The target is an Asp23/Gls24 family envelope stress response protein from Chloroflexota.

Target sequence: MYEESQGTITIATTVLNTIARLTTLSVPGVARMGNNGQLLQTNIGTNVKVIDNKVKADIFIVVRSDVNFYETGQRIQQEVTRSIKEIVGMDVQAINVYIQDVEYPLPEPSTSASE

Starting nanobody, numbered sequentially along the chain: EVQLVESGGGLVQPGGSLRLSCAASGRDSSVTIMAWFRQAPGQEREFVAGIILNNDETLYADSVRGRFTNSRDNSKNTLYLQMNSLRAEDTAVYYCAAMSILRLLLGDLDDDYNYWGQGTLVTVSS

Predicted structure:
């Protein structure tokens, strides 16, 4: 016997991807989102799914060279977890951060260089 | 503490262009985004465009995407909103805001957590 319900409330994964992406971009040291093979602009750099009513997110980034990479990843995990909990009230199973590249400052232009 | 002063509003014909400026002064480490909001008479204040201070990534409401461009000058003290292809429905008071990304995503526009300018009026009419 199934309990009758009033229906369901479902949070679209695009909403969760947007929260994850924008929160990640606000963390100092994140230069830009990385490439996760997504074609939709709202999903660039994030793969989010819901498993047993908990959020699992894979987040792909490019970090600046002047920060501690591991600490930056930890800050992303903390801030994304907080944002998901506070904004949509969902628990987080995992936030996996993948540092795909490092952005270095461009060197000063030189007239002797062929570029 | 952050202070924000908007300028550049005015009367413009449909299809025209206008550029808004927001001069920012002061500091607050909790501010991670600067944004433009607008409020038409009888409406709630709505998000228009934003720029994330960490990396200059820009955000746009769907209603303005492709027509408006948000940017900052090299000093990072002035936020601009270039408005092209203006329509009558763009008529509003435009506000500059400094806020955290969390407050923006929550939709929490309370003055206790966010900084606001006084606004600049944009009127689009023939």
């Amino acid at each position: 016997m199934y309990e009758e319900s009033q229906g369901t409330i479902t949070i679209a994964t695009t909403v969760l991807n947007t929260i994850a992406r924008l929160t990640t971009l606000s963390v100092p040291g994140v230069a830009r989102m990385g490439n996760n093979g997504q074609l939709l602009q709202t999903n660039i750099g994030t793969n989010v799914k819901v498993i047993d009513n908990k959020v699992k997110a894979d987040i792909f980034i490019v970090v600046r060279s002047d920060v501690n990479f591991y600490e930056t990843g930890q800050r992303i995990q903390q801030e994304v977890t907080r944002s998901i909990k506070e904004i949509v009230g969902m628990d987080v199973q995992a936030i996996n951060v993948y540092i795909q590249d490092v952005e270095y400052p461009l060197p000063e232009p030189s007239t002797s260089a062929s570029e | 503490e952050v202070q924000l002063v908007e300028s550049g509003g005015g009367l413009v014909q449909p299809g025209g262009s206008l550029r808004l400026s927001c001069a920012a002064s002061g500091r607050d480490s909790s501010v991670t985004i600067m944004a433009w909001f607008r409020q038409a008479p009888g409406q709630e204040r709505e998000f228009v465009a934003g720029i994330i201070l960490n990396n200059d990534e820009t955000l746009y409401a769907d209603s303005v995407r492709g027509r408006f461009t948000n940017s900052r000058d090299n000093s990072k003290n002035t936020l601009y909103l270039q408005m092209n292809s203006l329509r009558a429905e763009d008529t509003a008071v435009y506000y500059c805001a400094a806020m955290s990304i969390l407050r923006l995503l929550l939709g929490d526009l309370d003055d206790d957590y966010n900084y606001w300018g006084q606004g600049t009026l944009v009127t689009v009419s023939s």

All structures and effects described here come from computation, and none has been measured in the lab.

## Design 1: Y113S

Tyr113, in the binder's CDR3, has no persistent contact with the target. With serine there, the design is predicted to bind better and becomes the baseline. Ser113 makes no lasting contact either, but binder Ile52 now reaches target Ser26, so the benefit is probably indirect.

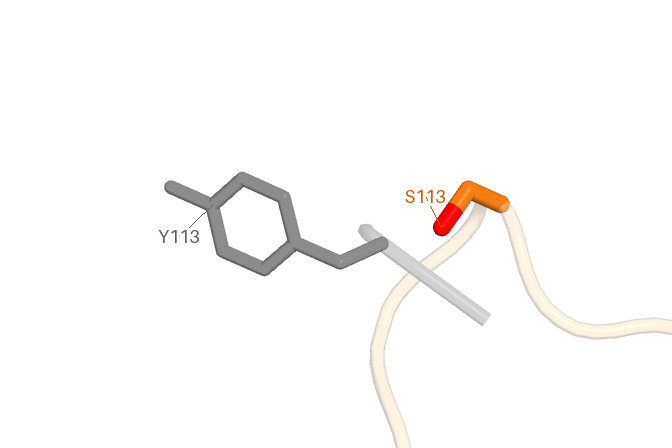
Y113S, with no target residue near enough to draw; close-ups show old side chains in gray, new ones in orange and target residues in blue. Dashes in these pictures mark polar contacts in a single prediction; the text counts only contacts that most of the models share.

## Design 2: I52L and N54F

In CDR2, Ile52 rests against target Leu25 and Ser26. Binder Asn54 touches target Pro28 and hydrogen-bonds to the backbone of Leu25, Val27 and Val30, where a helix runs into a loop. Predicted affinity is far lower with these substitutions. The pose shifts, leaving Leu52 with only Leu25 and Phe54 with only Pro28. A phenyl ring cannot replace the amide's hydrogen bonds, a likely cost, though I52L may also contribute.

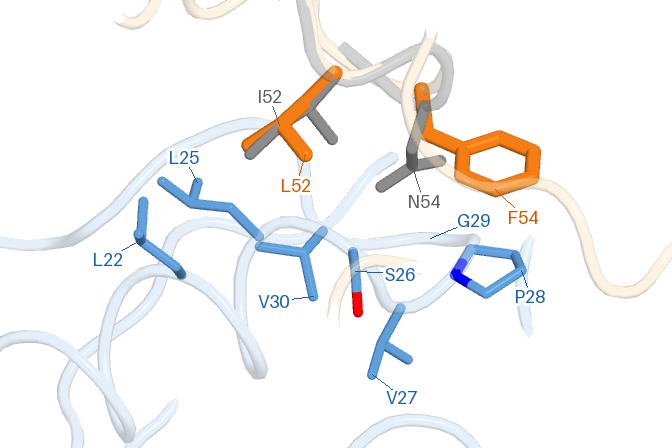
N54F and I52L beside target Leu22 and Leu25 through Val30.

## Design 3: N54Q and I101L

This design lengthens the backbone-binding Asn54 by one methylene and changes the branching of CDR3 Ile101, which lies on target Leu22 and Ser26. It comes out far behind in the prediction, and the binder cannot be placed reliably. Glutamine may hold its amide too far out, but the two effects cannot be separated.

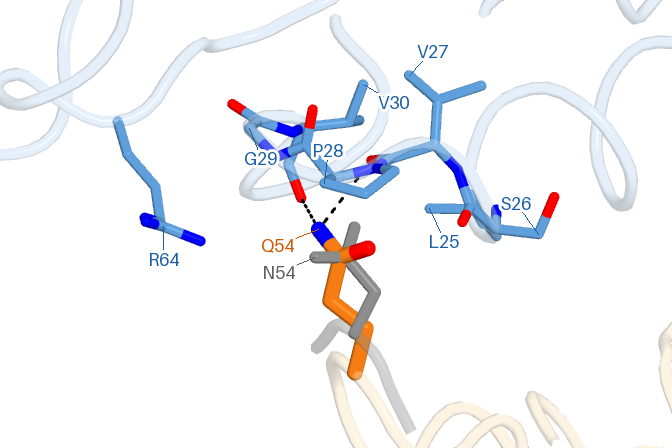
N54Q with target Leu25 through Val30 and Arg64.

## Design 4: N54Y

Here Asn54, with its bonds to the target backbone, is replaced alone. The result is expected to be a weaker binder than the baseline. Tyr54 lies against target Pro28, Gly29, Val30 and Arg64, and hydrogen-bonds to Arg64 and the Gly29 backbone. The original backbone bonds are gone, as is binder Ile52's contact with target Ser26. The new contacts apparently do not repay those losses.

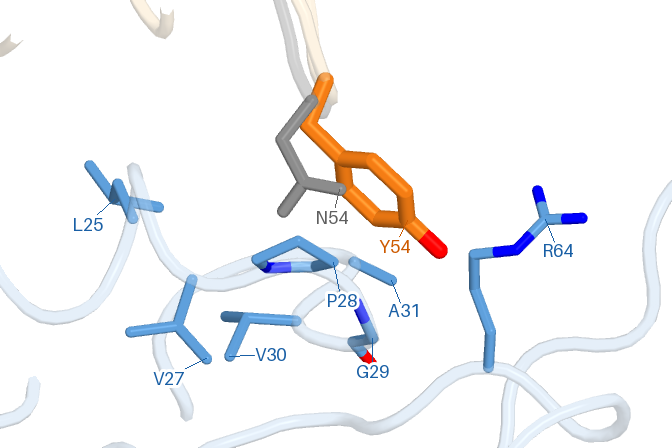
N54Y near target Pro28, Gly29, Val30 and Arg64.

## Design 5: I101V and L104F

In CDR3, Ile101 contacts target Leu22 and Ser26, while Leu104 has no regular partner. Together the substitutions are expected to enhance affinity, and both join the baseline. Val101 keeps the same partners, Phe104 just grazes target Leu22, and binder Ile52 loses target Ser26. These small changes do not explain the gain or show which substitution supplies it.

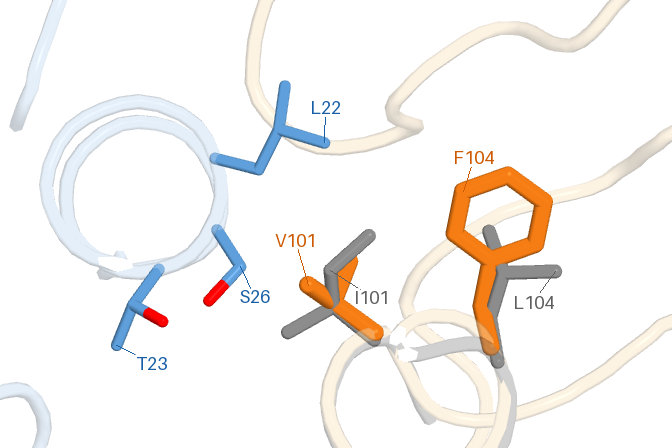
I101V and L104F beside target Leu22, Thr23 and Ser26.

## Design 6: N114D

Asn114 in CDR3 makes no stable contact with the target. Predicted affinity is essentially unchanged with aspartate, so the baseline keeps asparagine. Asp114 also stays out of the interface, which is probably why the added charge matters little.

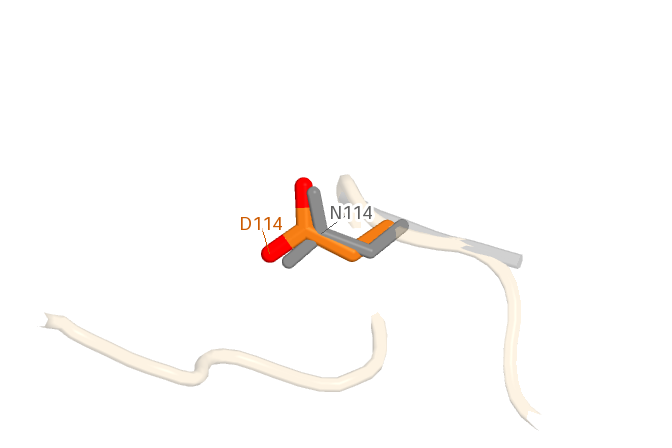
N114D, with no target residue within drawing range.

## Design 7: N55H

Asn55 in CDR2 hydrogen-bonds to the backbone of target Leu25 and Val30. The histidine variant is predicted to bind much worse. His55 keeps those bonds, adds one to the target Ala31 backbone, and leans on Leu25 and Ala31. However, its neighbour Asn54 loses its bonds to target Leu25, Val27 and Val30. The larger ring seems to win its contacts at Asn54's expense, so inspecting only the substituted residue would mislead.

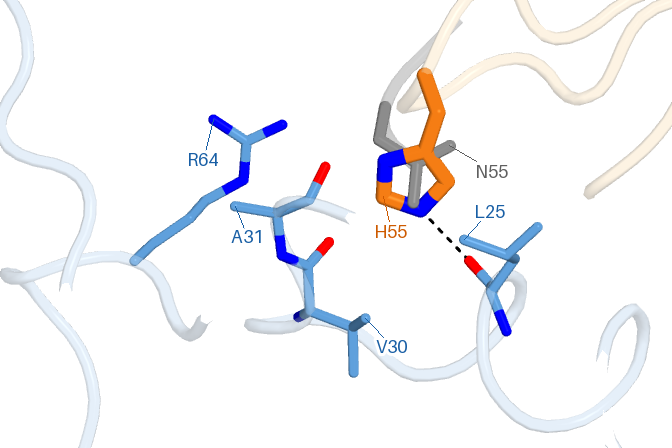
N55H among target Leu25, Val30, Ala31 and Arg64.

## Design 8: N54G and L59Y

In the baseline, binder Asn54 bonds to the target backbone and Arg64, and binder Leu59 touches target Leu22. The pair is expected to reduce affinity sharply, and no dependable binding arrangement emerges. Glycine removes the amide and may loosen CDR2, while tyrosine may be too bulky beside Leu22.

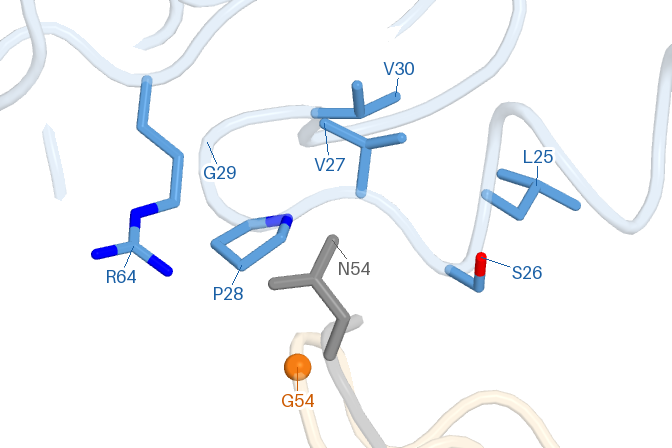
N54G opposite target Leu25 through Val30 and Arg64.

## Design 9: E57Y and V101I

Glu57 in CDR2 sits against target Leu25. Binder Val101, which returns to the starting isoleucine, touches target Leu22 and Ser26. This design comes out ahead in the prediction and becomes the baseline.

Tyr57 covers both Leu22 and Leu25, and Ile101 keeps valine's partners. Binder Ile52 regains target Ser26, and binder Asn54 regains target Pro28. An aromatic ring plausibly suits these leucines better than a carboxylate does, although neither substitution is tested alone.

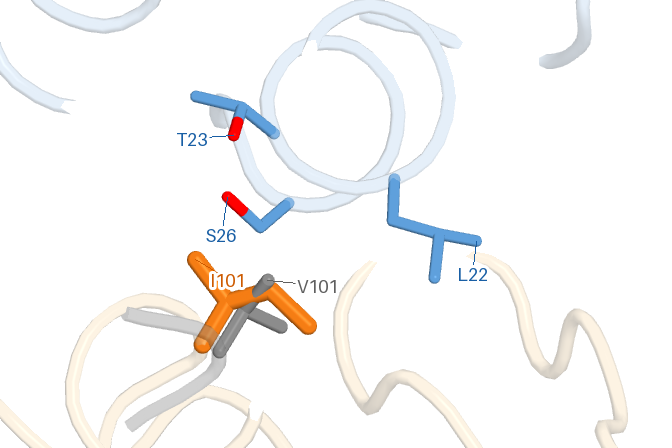
V101I next to target Leu22, Thr23 and Ser26.

## Design 10: L59A

Leu59 in CDR2 rests on target Leu22. Trimming it to alanine gives lower predicted affinity. Ala59 has no consistent contact with the target, which suggests that this position needs a nonpolar side chain long enough to reach the helix.

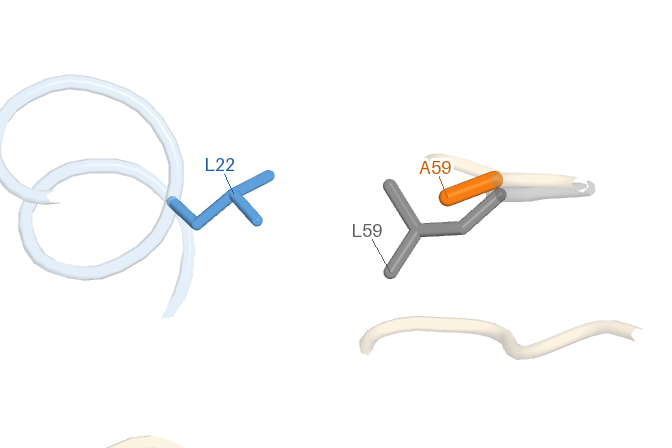
L59A with target Leu22.

## Design 11: I52L and N54P

Binder Ile52 contacts target Leu25 and Ser26, while Asn54 engages the target backbone, Pro28 and Arg64. The variant is expected to be a far weaker binder. Leu52 retains only Leu25, and Pro54 touches only Ser26. Proline cannot donate hydrogen bonds and restricts the loop's shape, both plausible costs. As in design 2, the share due to I52L is unknown.

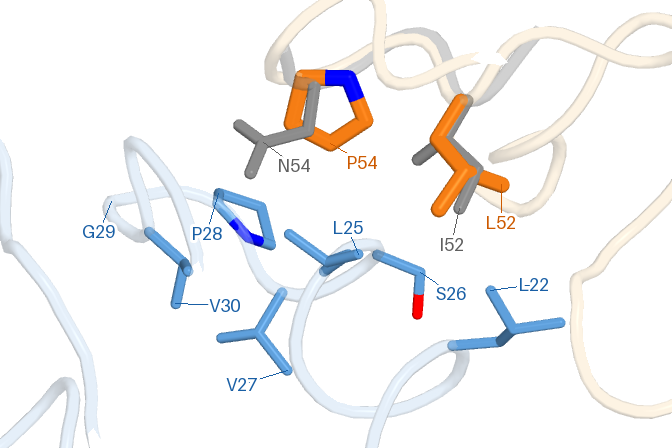
N54P and I52L alongside target Leu22 and Leu25 through Val30.

## Design 12: N55G and L105E

Binder Asn55 bonds to the backbone of target Leu25 and Val30, and CDR3 Leu105 spans target Leu22 and Ile87. The design falls well behind the baseline in the prediction. Gly55 holds no contact, and binder Asn54 loses target Pro28. Glu105 keeps Ile87 and hydrogen-bonds to target Thr23 but gives up Leu22. Both the missing backbone bonds and a charge in nonpolar surroundings could be responsible.

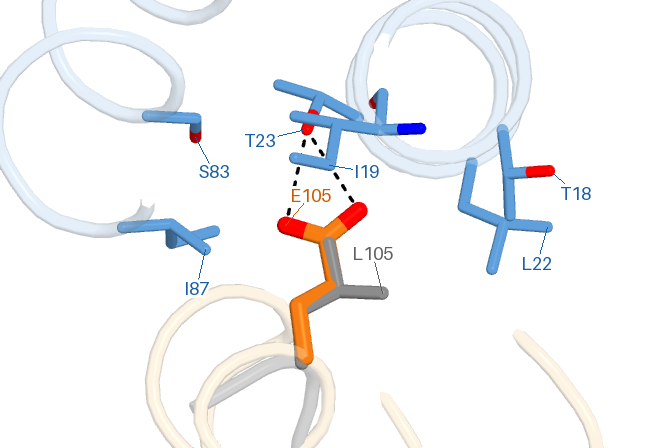
L105E among target Ile19, Leu22, Thr23 and Ile87.

## Design 13: I52V and L105S

Two binder side chains shrink: Ile52, on target Leu25 and Ser26, and Leu105, on target Leu22 and Ile87. Predicted affinity is much lower, and the modelled complex is too uncertain to assign contacts. Loss of hydrophobic surface from both CDR2 and CDR3 is a reasonable explanation.

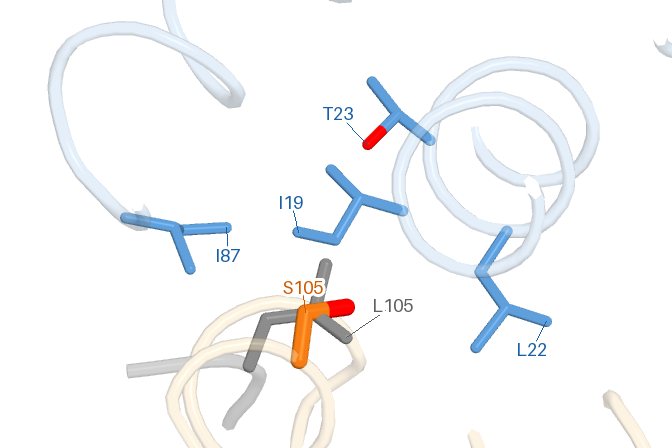
L105S with target Ile19, Leu22, Thr23 and Ile87.

## Design 14: L59A and L105V

Binder Leu59 and Leu105 both touch target Leu22, and Leu105 also reaches target Ile87. With both shortened, the design is predicted to bind far worse and has no trustworthy placement. L59A alone costs less against the same baseline, so valine probably adds to the damage. Position 105 seems to need reach as well as hydrophobicity.

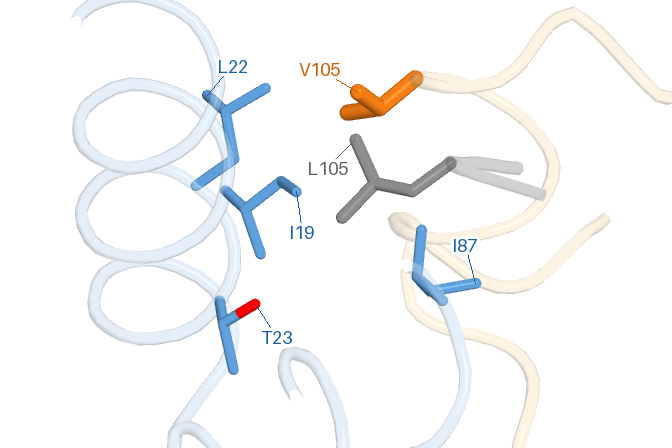
L105V facing target Ile19, Leu22, Thr23 and Ile87.

## Design 15: I52R and L106F

Binder Ile52 lies on target Leu25 and Ser26, and CDR3 Leu106 on target Ile87. These substitutions are expected to reduce affinity greatly, and the binding geometry is left unresolved. A long, charged arginine may fit poorly against the helix, or phenylalanine may crowd Ile87.

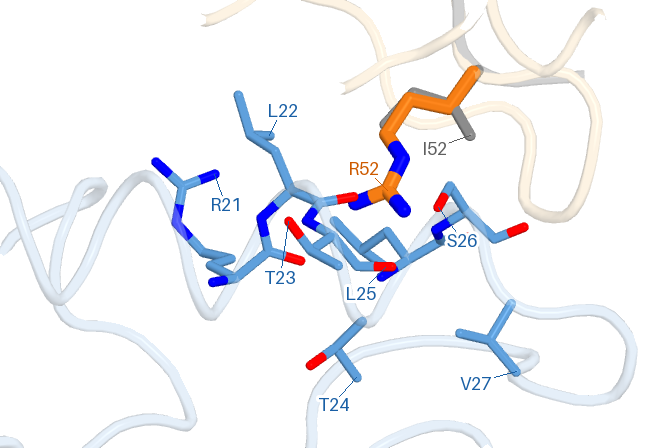
I52R laid onto the baseline's pose, beside target Arg21 through Val27.

## Design 16: N54V and L106E

Binder Asn54 bonds to the target backbone and Arg64, while Leu106 covers target Ile87. This design comes out far behind in the prediction. Val54 makes no hydrogen bonds and touches only target Ser26. Glu106 still contacts Ile87 but sits close to the negative charge of target Glu86. Lost bonds and charge repulsion may both contribute.

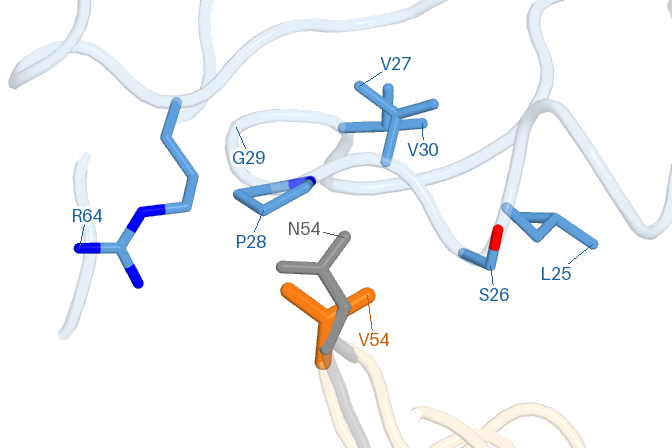
N54V near target Leu25 through Val30 and Arg64.

## What the predictions favor

The best overall is design 9, which carries E57Y, L104F and Y113S and is predicted to bind far better than the starting nanobody, with a confidently modelled interface.

Final sequence: EVQLVESGGGLVQPGGSLRLSCAASGRDSSVTIMAWFRQAPGQEREFVAGIILNNDYTLYADSVRGRFTNSRDNSKNTLYLQMNSLRAEDTAVYYCAAMSILRFLLGDLDDDSNYWGQGTLVTVSS

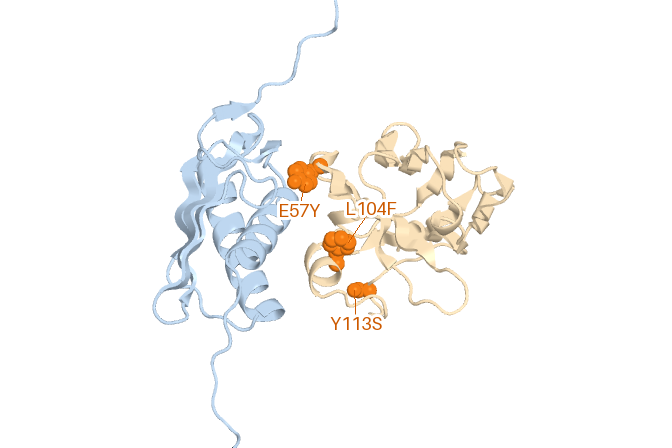
The whole final complex, with the target in pale blue, the binder in pale orange and side chains that differ from the start as orange spheres.

The predictions favor small amides facing the target backbone from Leu25 to Val30. Binder Asn54 and Asn55 supply them, and Asn54 also bonds to target Arg64. Every design that replaces either falls behind, including the single substitutions N54Y and N55H, despite their new contacts.

They also favor hydrophobic cover for the target's helices. Binder Ile52, Tyr57, Leu59 and Ile101 cover target Leu22, Leu25 and Ser26. Binder Leu102, Leu105 and Leu106 gather around target Ile87, with Leu105 also reaching Leu22. Nearby, binder Arg103 forms a salt bridge with target Glu86, though neither Leu102 nor Arg103 is tested by substitution.

For predicted affinity, keep both asparagines and leucine-sized side chains at binder positions 59 and 105. On the less direct evidence of paired substitutions, prefer tyrosine at 57 and isoleucine at 52, and avoid acidic residues at 105 and 106.